# Tuning a minibinder against an ArsC family protein

The target is an ArsC family protein: MLFVCYPKCTTCQKAKKWLTEKGISFEERDIKTENPTKEELEAWYKKSGLPLKRFFNTSGILYKEMKLKDRLPEMTEDEQLTLLSTDGMLVKRPILISDEQVLVGFKEKEWETLKA

The starting minibinder is: GFRRMLRRFIRLGRRFVLGDPSVEEVDMEMVFEEVTQGVTEEEYDFVYRIIQFFRRLRRIFRRLRRRQ

Backbone model:
Amino acid sequence: MLFVCYPKCTTCQKAKKWLTEKGISFEERDIKTENPTKEELEAWYKKSGLPLKRFFNTSGILYKEMKLKDRLPEMTEDEQLTLLSTDGMLVKRPILISDEQVLVGFKEKEWETLKA
Amino acid sequence: GFRRMLRRFIRLGRRFVLGDPSVEEVDMEMVFEEVTQGVTEEEYDFVYRIIQFFRRLRRIFRRLRRRQ
């Protein structure tokens, strides 16, 4: 099970604590220094069943500075996946990837569905 | 709520501007993300203007310190 996160992110710290308290084993990956590739993002997106917008860090300062609120509706999914692959700080975190599931952002109700 | 988190953000911003070595640019960005989760567009823009103000002040303050 892969846990993609940013160490200084409070939400990631909460999710990591939640996993540890549940006794769930995971490998940790720094989303900034080992940012997701386009191929990984595409695979995670398809497995997740979630809208692609869920993969964007909409509260992040890069999202604002790049004016993505207005730009994303004009972009194809392929263009959005390419954009997400350019900078890990654009990507919503944490992301939990297992054989059966991809969970994006820490939402306890969604994470309670985890099959581990 | 928003008001409490905004006060925390402003306190961190003052430390950032004054050059507290425990407060980096990324620390400001992380708290920015916390404050702006689930807020209105107006609240988001307000907090964004505040962080840009702190960034500007820090640059000015750093220049003044180098001249001493």

All structures and binding effects here are computed rather than measured, and they could be mistaken.

## E to L at position 33, R to L at position 55

In the binder's second helix, E33 hydrogen-bonds to the target's N57, rests against S59 and G60, and forms a salt bridge with R93. In its third helix, R55 pairs with the target's E65. Should we expect two leucines to leave binding intact, or change it?

Change it, much for the worse, the prediction says. The candidate finds no reliable docking position, probably because leucine can replace neither charge pair. The starting design remains the reference, against which each new candidate is judged.

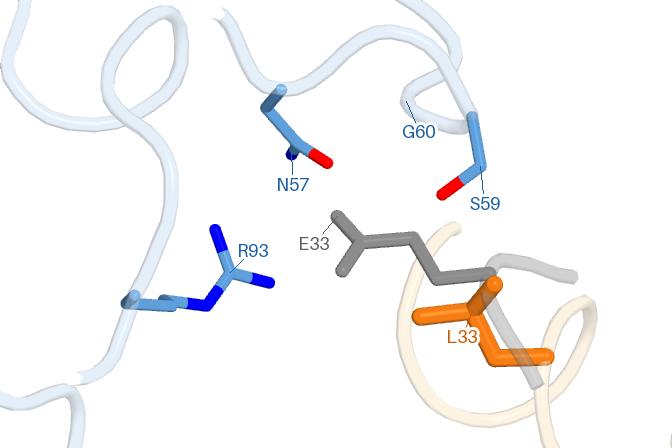
E to L at position 33 near the target's N57, S59, G60 and R93, with the old side chain gray, the new one orange and target residues blue. These views use one predicted model apiece and draw its polar contacts as dashes; the discussion ignores those that don't recur across predictions.

## Q to E at position 37, E to D at position 41

Q37, in the loop between those helices, only grazes the target's T11 and S59. E41, in the third helix, pairs with the target's K69. With these substitutions, is predicted binding tightened or loosened?

Tightened, by the look of it. E37 hydrogen-bonds to the target's S59 and forms a salt bridge with K92, while D41 keeps K69. The added charge pair may help, outweighing the lost packing of the binder's E33 on S59, though the two substitutions cannot be separated. Both enter the reference.

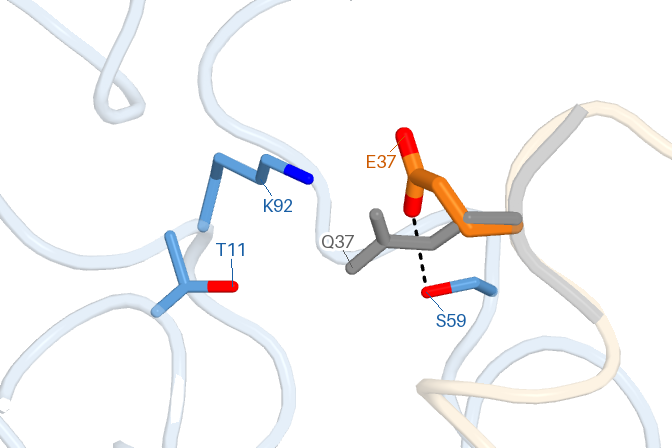
Q to E at position 37, with the target's T11, S59 and K92.

## E to N at position 34, E to Q at position 37

In the reference, E34 of the second helix brushes the target's T10, and E37 holds S59 and K92. Is binding enhanced by swapping both acids for amides?

No, it is predicted to be diminished. N34 hydrogen-bonds to the target's T10, and Q37 trades its former partners for a hydrogen bond to T11. The new bonds apparently fail to compensate for removing two acids, and neither substitution is kept.

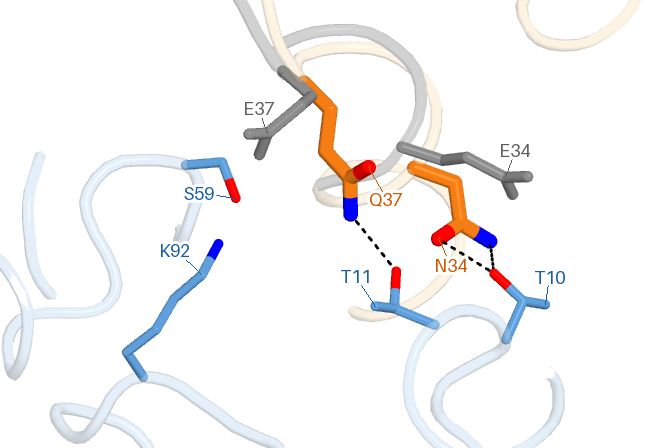
E to N at position 34 and E to Q at position 37, with the target's T10, T11, S59 and K92.

## E to Y at position 29, E to R at position 34

E29, in the second helix, lies against the target's I61, while E34 skims T10. What consequence does this pair have for binding?

Predicted binding becomes weaker. Y29 and R34 make much the same contacts, but the binder's E37 lets go of the target's S59 and K92. A new positive charge may unsettle the nearby loop. The reference stands.

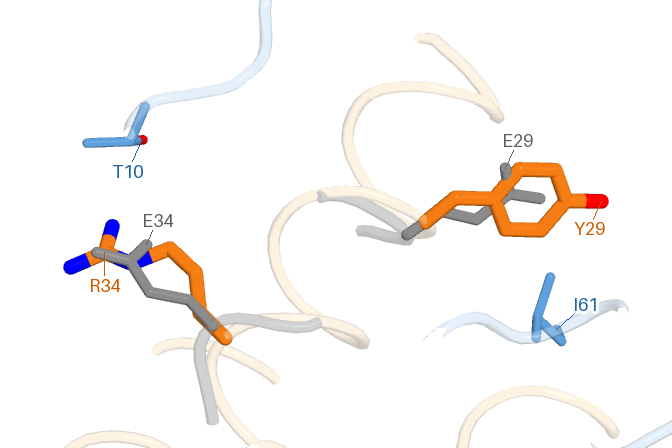
E to Y at position 29 and E to R at position 34, with the target's T10 and I61.

## E to K at position 34, D to A at position 41

E34 has only its light touch on the target's T10, whereas D41 pairs with K69. Should we expect binding to survive these substitutions unchanged?

No, the prediction is much worse. K34 just grazes the target's T10 and T11, A41 has no lasting partner, and the binder's E37 again loses S59 and K92. Shedding acids probably suits this lysine-rich surface poorly, and the candidate is dropped.

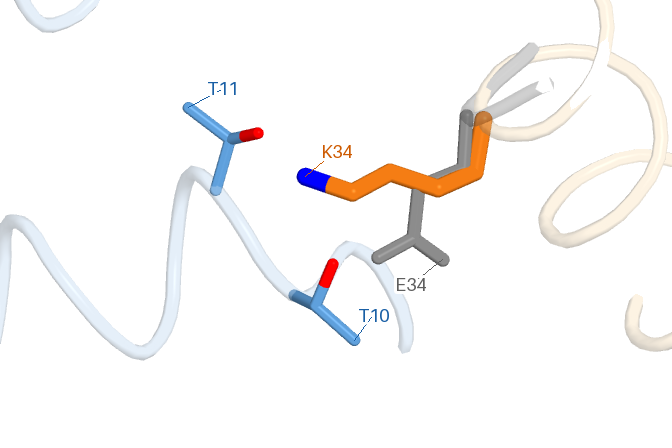
E to K at position 34, with the target's T10 and T11.

## Y to S at position 44, Y to F at position 48

Both tyrosines sit in the third helix. Y44 leans on the target's S59 and K64 and hydrogen-bonds to the G60 backbone, while Y48 covers I61, K64 and E65. Is predicted binding tightened or loosened?

It appears tightened. S44 hydrogen-bonds to the target's K64, and F48 keeps its contacts without the hydroxyl. The binder's F32 now packs against K64, and its D41 against K69, suggesting that less bulk lets the helices settle closer. Both substitutions are carried forward.

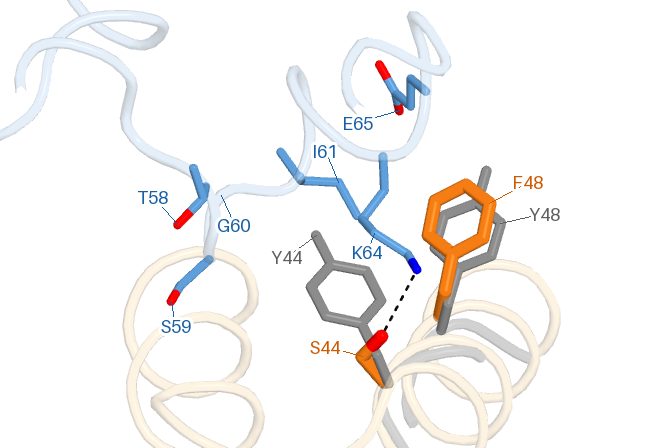
Y to S at position 44 and Y to F at position 48, with the target's T58, S59, G60, I61, K64 and E65.

## M to Y at position 30, S to Q at position 44

M30, in the second helix, nestles against the target's Y6, K8 and C9, and S44 bonds to K64. Do larger side chains enhance binding?

No, predicted binding is greatly diminished. Y30 adds a hydrogen bond to the target's T10 backbone, and Q44 switches to the T58 backbone. Meanwhile, the binder's V26 leaves K8 and its F32 leaves K64. Extra bulk at either position may shift the fit, and neither substitution stays.

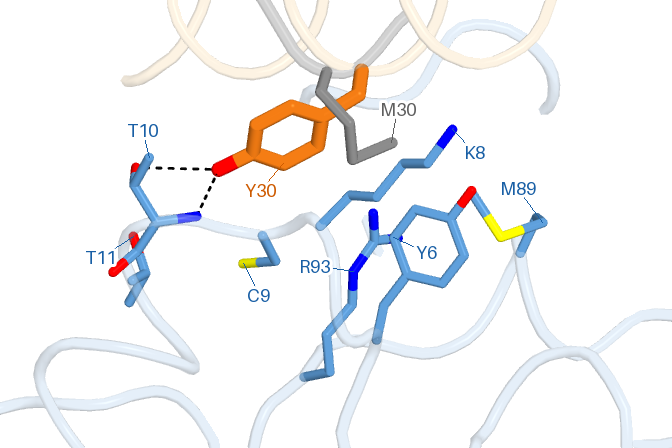
M to Y at position 30, with the target's Y6, K8, C9, T10, T11, M89 and R93.

## I to V at position 51, R to I at position 55

Along the third helix, I51 touches the target's I61 and R55 pairs with E65. What do these substitutions do to binding?

It becomes weaker in the prediction. V51 still reaches the target's I61, but I55 makes no stable contact. The missing salt bridge is a plausible cause, though the shorter valine may contribute. The reference is unchanged.

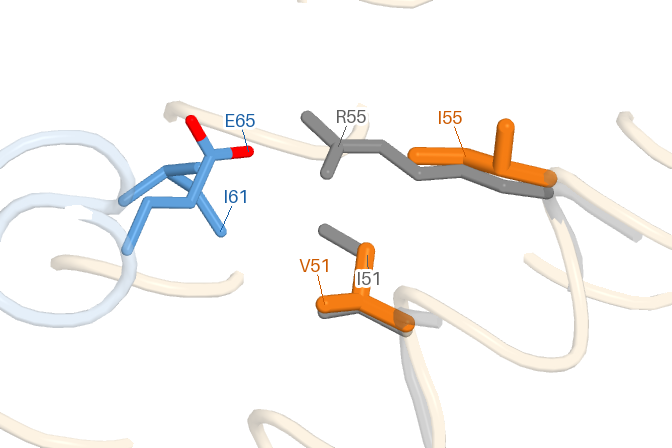
I to V at position 51 and R to I at position 55, with the target's I61 and E65.

## V to A at position 31, I to M at position 51

V31, in the second helix, has no regular contact with the target, while I51 meets its I61. Should we expect binding to stay intact, or change?

It is predicted to change for the better. A31 remains out of contact and M51 still meets the target's I61, so the contacts do not explain the gain. Alanine may favor the helix, or flexible methionine may fit more comfortably. Both join the reference.

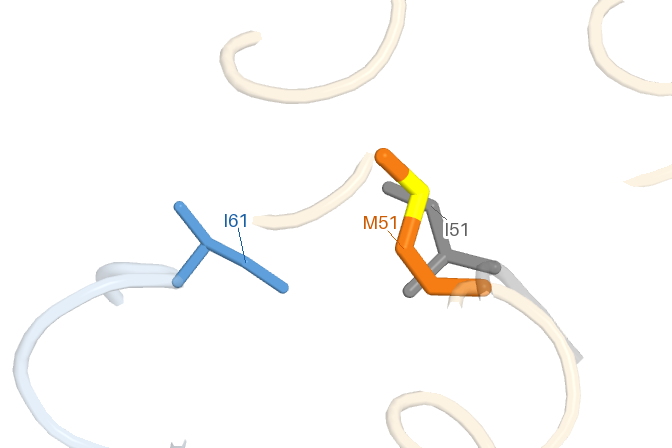
I to M at position 51, with the target's I61.

## E to K at position 33, R to E at position 55

E33 engages the target's N57, G60 and R93, and R55 pairs with E65. With both charges reversed, is predicted binding tightened or loosened?

Loosened, and greatly so. No dependable bound arrangement emerges, probably because each new side chain would face a like charge. The candidate is set aside.

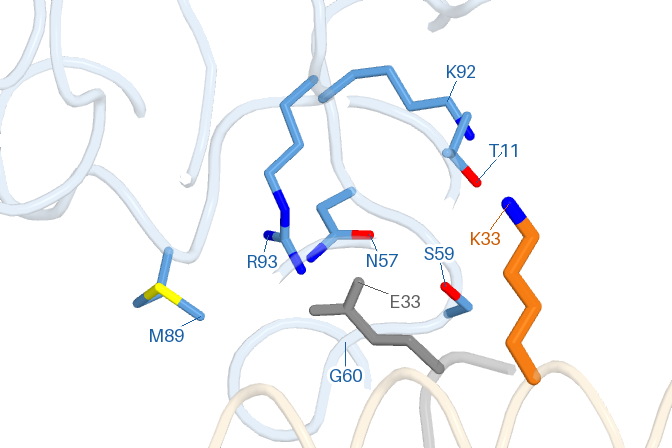
E to K at position 33, with the target's T11, N57, S59, G60, M89, K92 and R93.

## M to Y at position 30, D to E at position 41

M30 sits against the target's Y6, K8 and C9, while D41 both touches and pairs with K69. Is binding enhanced in this candidate?

No, it is predicted to fall sharply. E41 preserves the contacts with the target's K69, and Y30 adds hydrogen bonds to T10, but the binder's V26 again loses K8. Tyrosine is common to both candidates altered at position 30, making its rigid ring the likelier culprit. Neither substitution is kept.

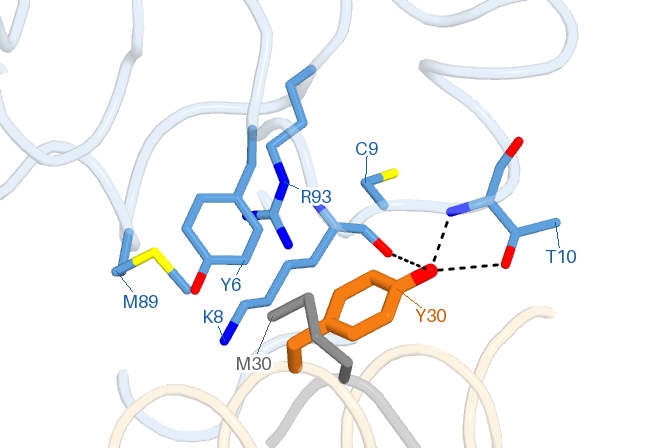
M to Y at position 30, with the target's Y6, K8, C9, T10, M89 and R93.

## D to Y at position 27, F to D at position 32

In the second helix, D27 forms a salt bridge with the target's K8, and F32 lies across G60, I61 and K64. What consequence does this pair have for binding?

Predicted binding becomes far weaker, with no trustworthy placement on the target. Losing a charge pair and pressing an acid against a greasy patch could each be responsible. The reference stays.

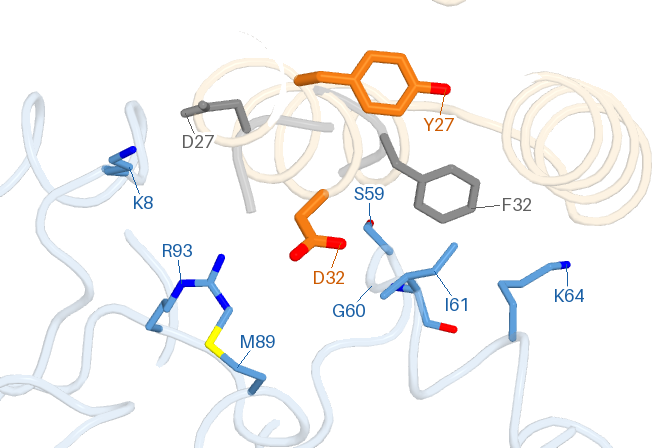
D to Y at position 27 and F to D at position 32, overlaid on the reference's pose, with the target's K8, S59, G60, I61, K64, M89 and R93.

## F to Y at position 32, Q to K at position 52

F32 covers the target's G60, I61 and K64, while Q52, in the third helix, skims I61 and E65. Should we expect these substitutions to leave binding intact, or change it?

Leave it about intact, according to the prediction. Y32 keeps the target's G60 and I61 but not K64, and K52 has no persistent partner. Retaining an aromatic ring may be enough. With no clear gain, the reference is retained.

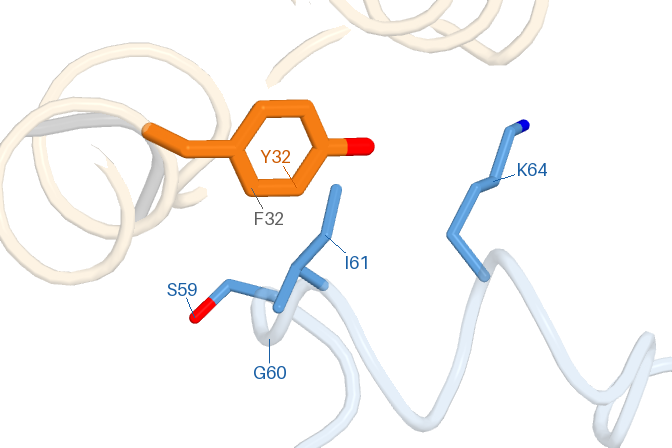
F to Y at position 32, with the target's S59, G60, I61 and K64.

## V to I at position 26, E to Q at position 37

V26, in the second helix, rests on the target's Y6 and K8, and E37 holds S59 and K92. Is predicted binding tightened or loosened?

Seemingly neither. I26 keeps the same partners, while Q37 only brushes the target's T11, S59 and K92. Either the salt bridge is dispensable here or the larger isoleucine offsets its loss. The reference does not change.

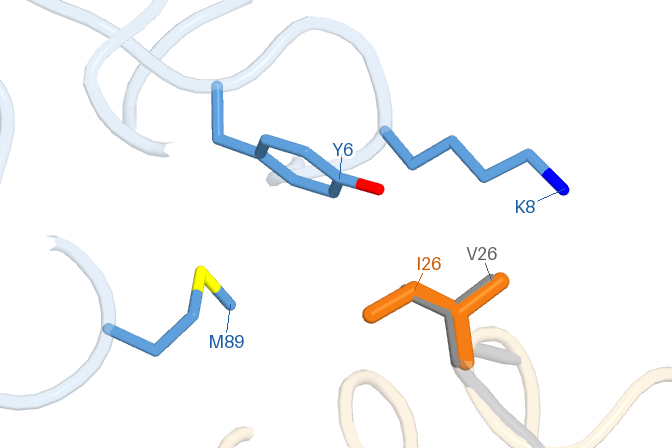
V to I at position 26, with the target's Y6, K8 and M89.

## E to L at position 34, E to K at position 37

In the current reference, E34 touches and hydrogen-bonds to the target's T10, and E37 engages S59 and K92. Do these substitutions enhance binding?

No, the prediction has it diminished. L34 and K37 make only glancing contacts, although the binder's E33 regains packing on the target's S59. Leucine's side chain cannot hydrogen-bond, and lysine may be repelled by the target's K92. Neither is adopted.

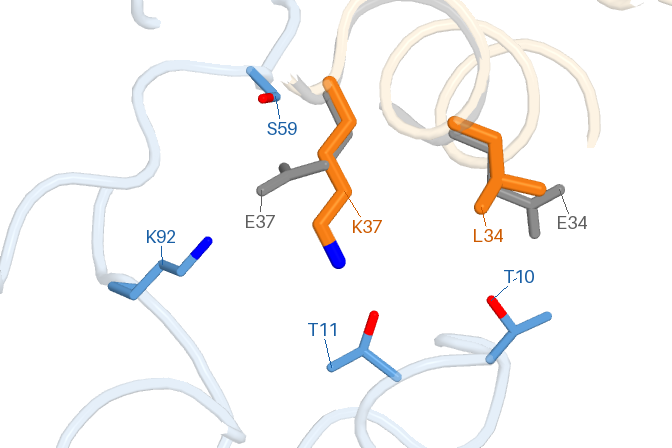
E to L at position 34 and E to K at position 37, with the target's T10, T11, S59 and K92.

## E to T at position 34, E to V at position 37

The same glutamates, facing the target's T10, S59 and K92, now give way to short, branched residues. What follows for binding?

It is predicted to weaken. T34 hardly reaches the target's T10, and V37 hardly reaches S59. They probably lack both the length and the charge for these polar partners, and the reference stands.

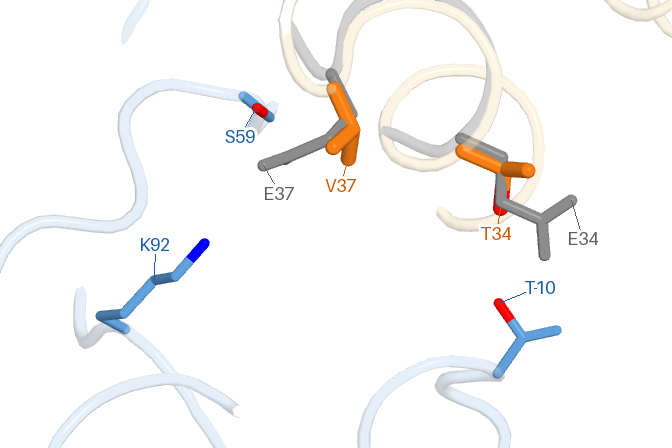
E to T at position 34 and E to V at position 37, with the target's T10, S59 and K92.

## E to S at position 33, S to Y at position 44

E33 contacts the target's N57, G60 and R93, and S44 bonds to K64. Should we expect this pair to preserve binding, or change it?

Change it, for a much worse prediction. S33 hydrogen-bonds to the target's N57 and S59 but loses R93. Y44 packs against S59 and K64 and bonds to the T58 and G60 backbones. Elsewhere, the binder's V26 and M30 slip off the target's K8 as its D27 leans onto that lysine, and its F32 leaves K64. The new contacts apparently cannot offset the lost salt bridge and shifted fit, so the candidate is dropped.

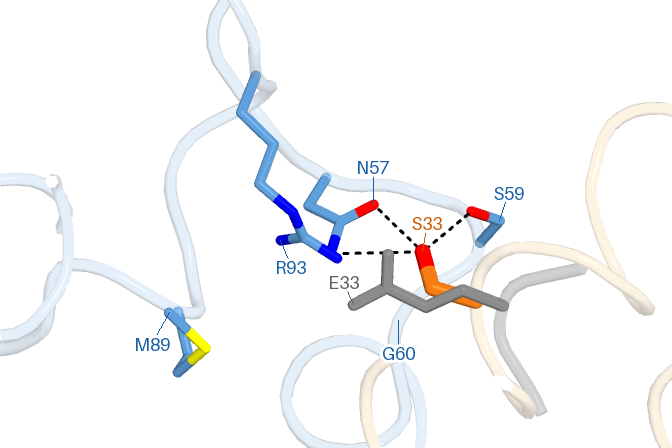
E to S at position 33, with the target's N57, S59, G60, M89 and R93.

## E to D at position 33, S to E at position 44

E33 again starts out paired with the target's R93 and bonded to N57, with S44 bonded to K64. With these acids in place, is predicted binding tightened or loosened?

Greatly loosened, it appears. D33 keeps the target's N57 and R93, and E44 gains a salt bridge with K64. However, the binder's V26, F32 and D41 lose their packing on the target's K8, K64 and K69, respectively. A shorter reach at 33 or more bulk at 44 may pull the helices out of place. Neither substitution is kept.

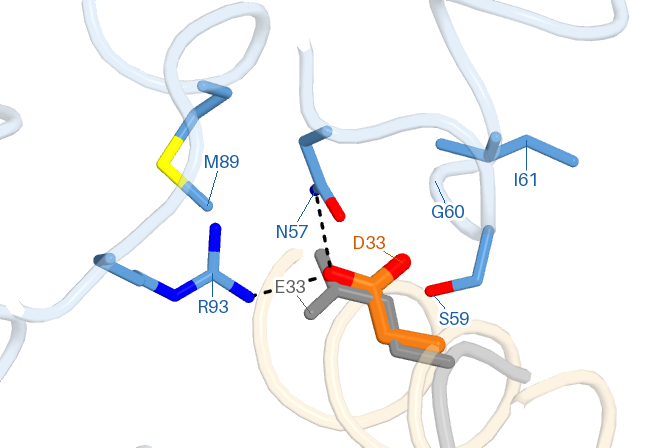
E to D at position 33, with the target's N57, S59, G60, I61, M89 and R93.

## The best design and what the target wants

The best design is the last reference: GFRRMLRRFIRLGRRFVLGDPSVEEVDMEMAFEEVTEGVTDEESDFVFRIMQFFRRLRRIFRRLRRRQ

It carries V to A at position 31, Q to E at 37, E to D at 41, Y to S at 44, Y to F at 48 and I to M at 51. Its predicted binding is far better than the starting design's, and its interface is modelled with confidence.

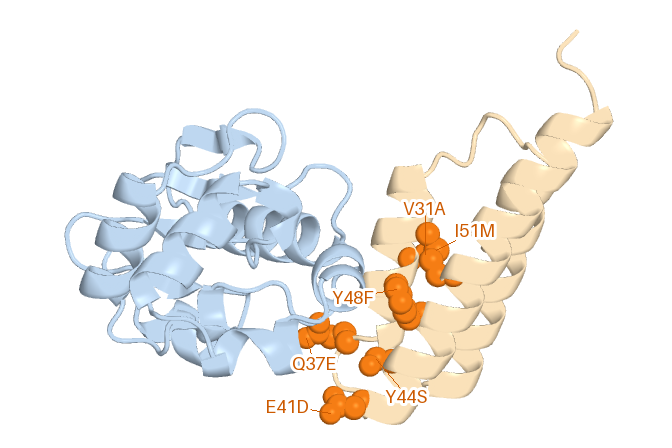
The final complex, with the target pale blue, the binder pale orange and side chains that differ from the start as orange spheres.

The predictions favor acids facing the target's positive charges: binder D27 at K8, E33 at R93, E37 at K92, D41 at K69 and D45 at K64. The binder's R55 supplies the opposite charge for the target's E65. Glutamate looks especially valuable at 33, where every replacement comes with a large predicted loss. It is also favored at 34, beside the target's T10, while 37 can tolerate glutamine alongside I26.

For packing, the predictions favor an aromatic ring at binder position 32, with F48 and M51, around the target's I61. They favor valine or isoleucine at 26 and methionine at 30 against the target's Y6 and K8. A small serine suits 44, and the binder's T36 bonds to the target's S59 backbone throughout the start and final designs.

They disfavor tyrosine at 30, larger residues at 44, positive charges at 34 or 37, and disrupting the charge pairs at 33 and 55. Because every candidate changes two positions, these individual preferences remain inferences. Across them, an added hydrogen bond or salt bridge is no guarantee of better predicted binding when the surrounding packing slips.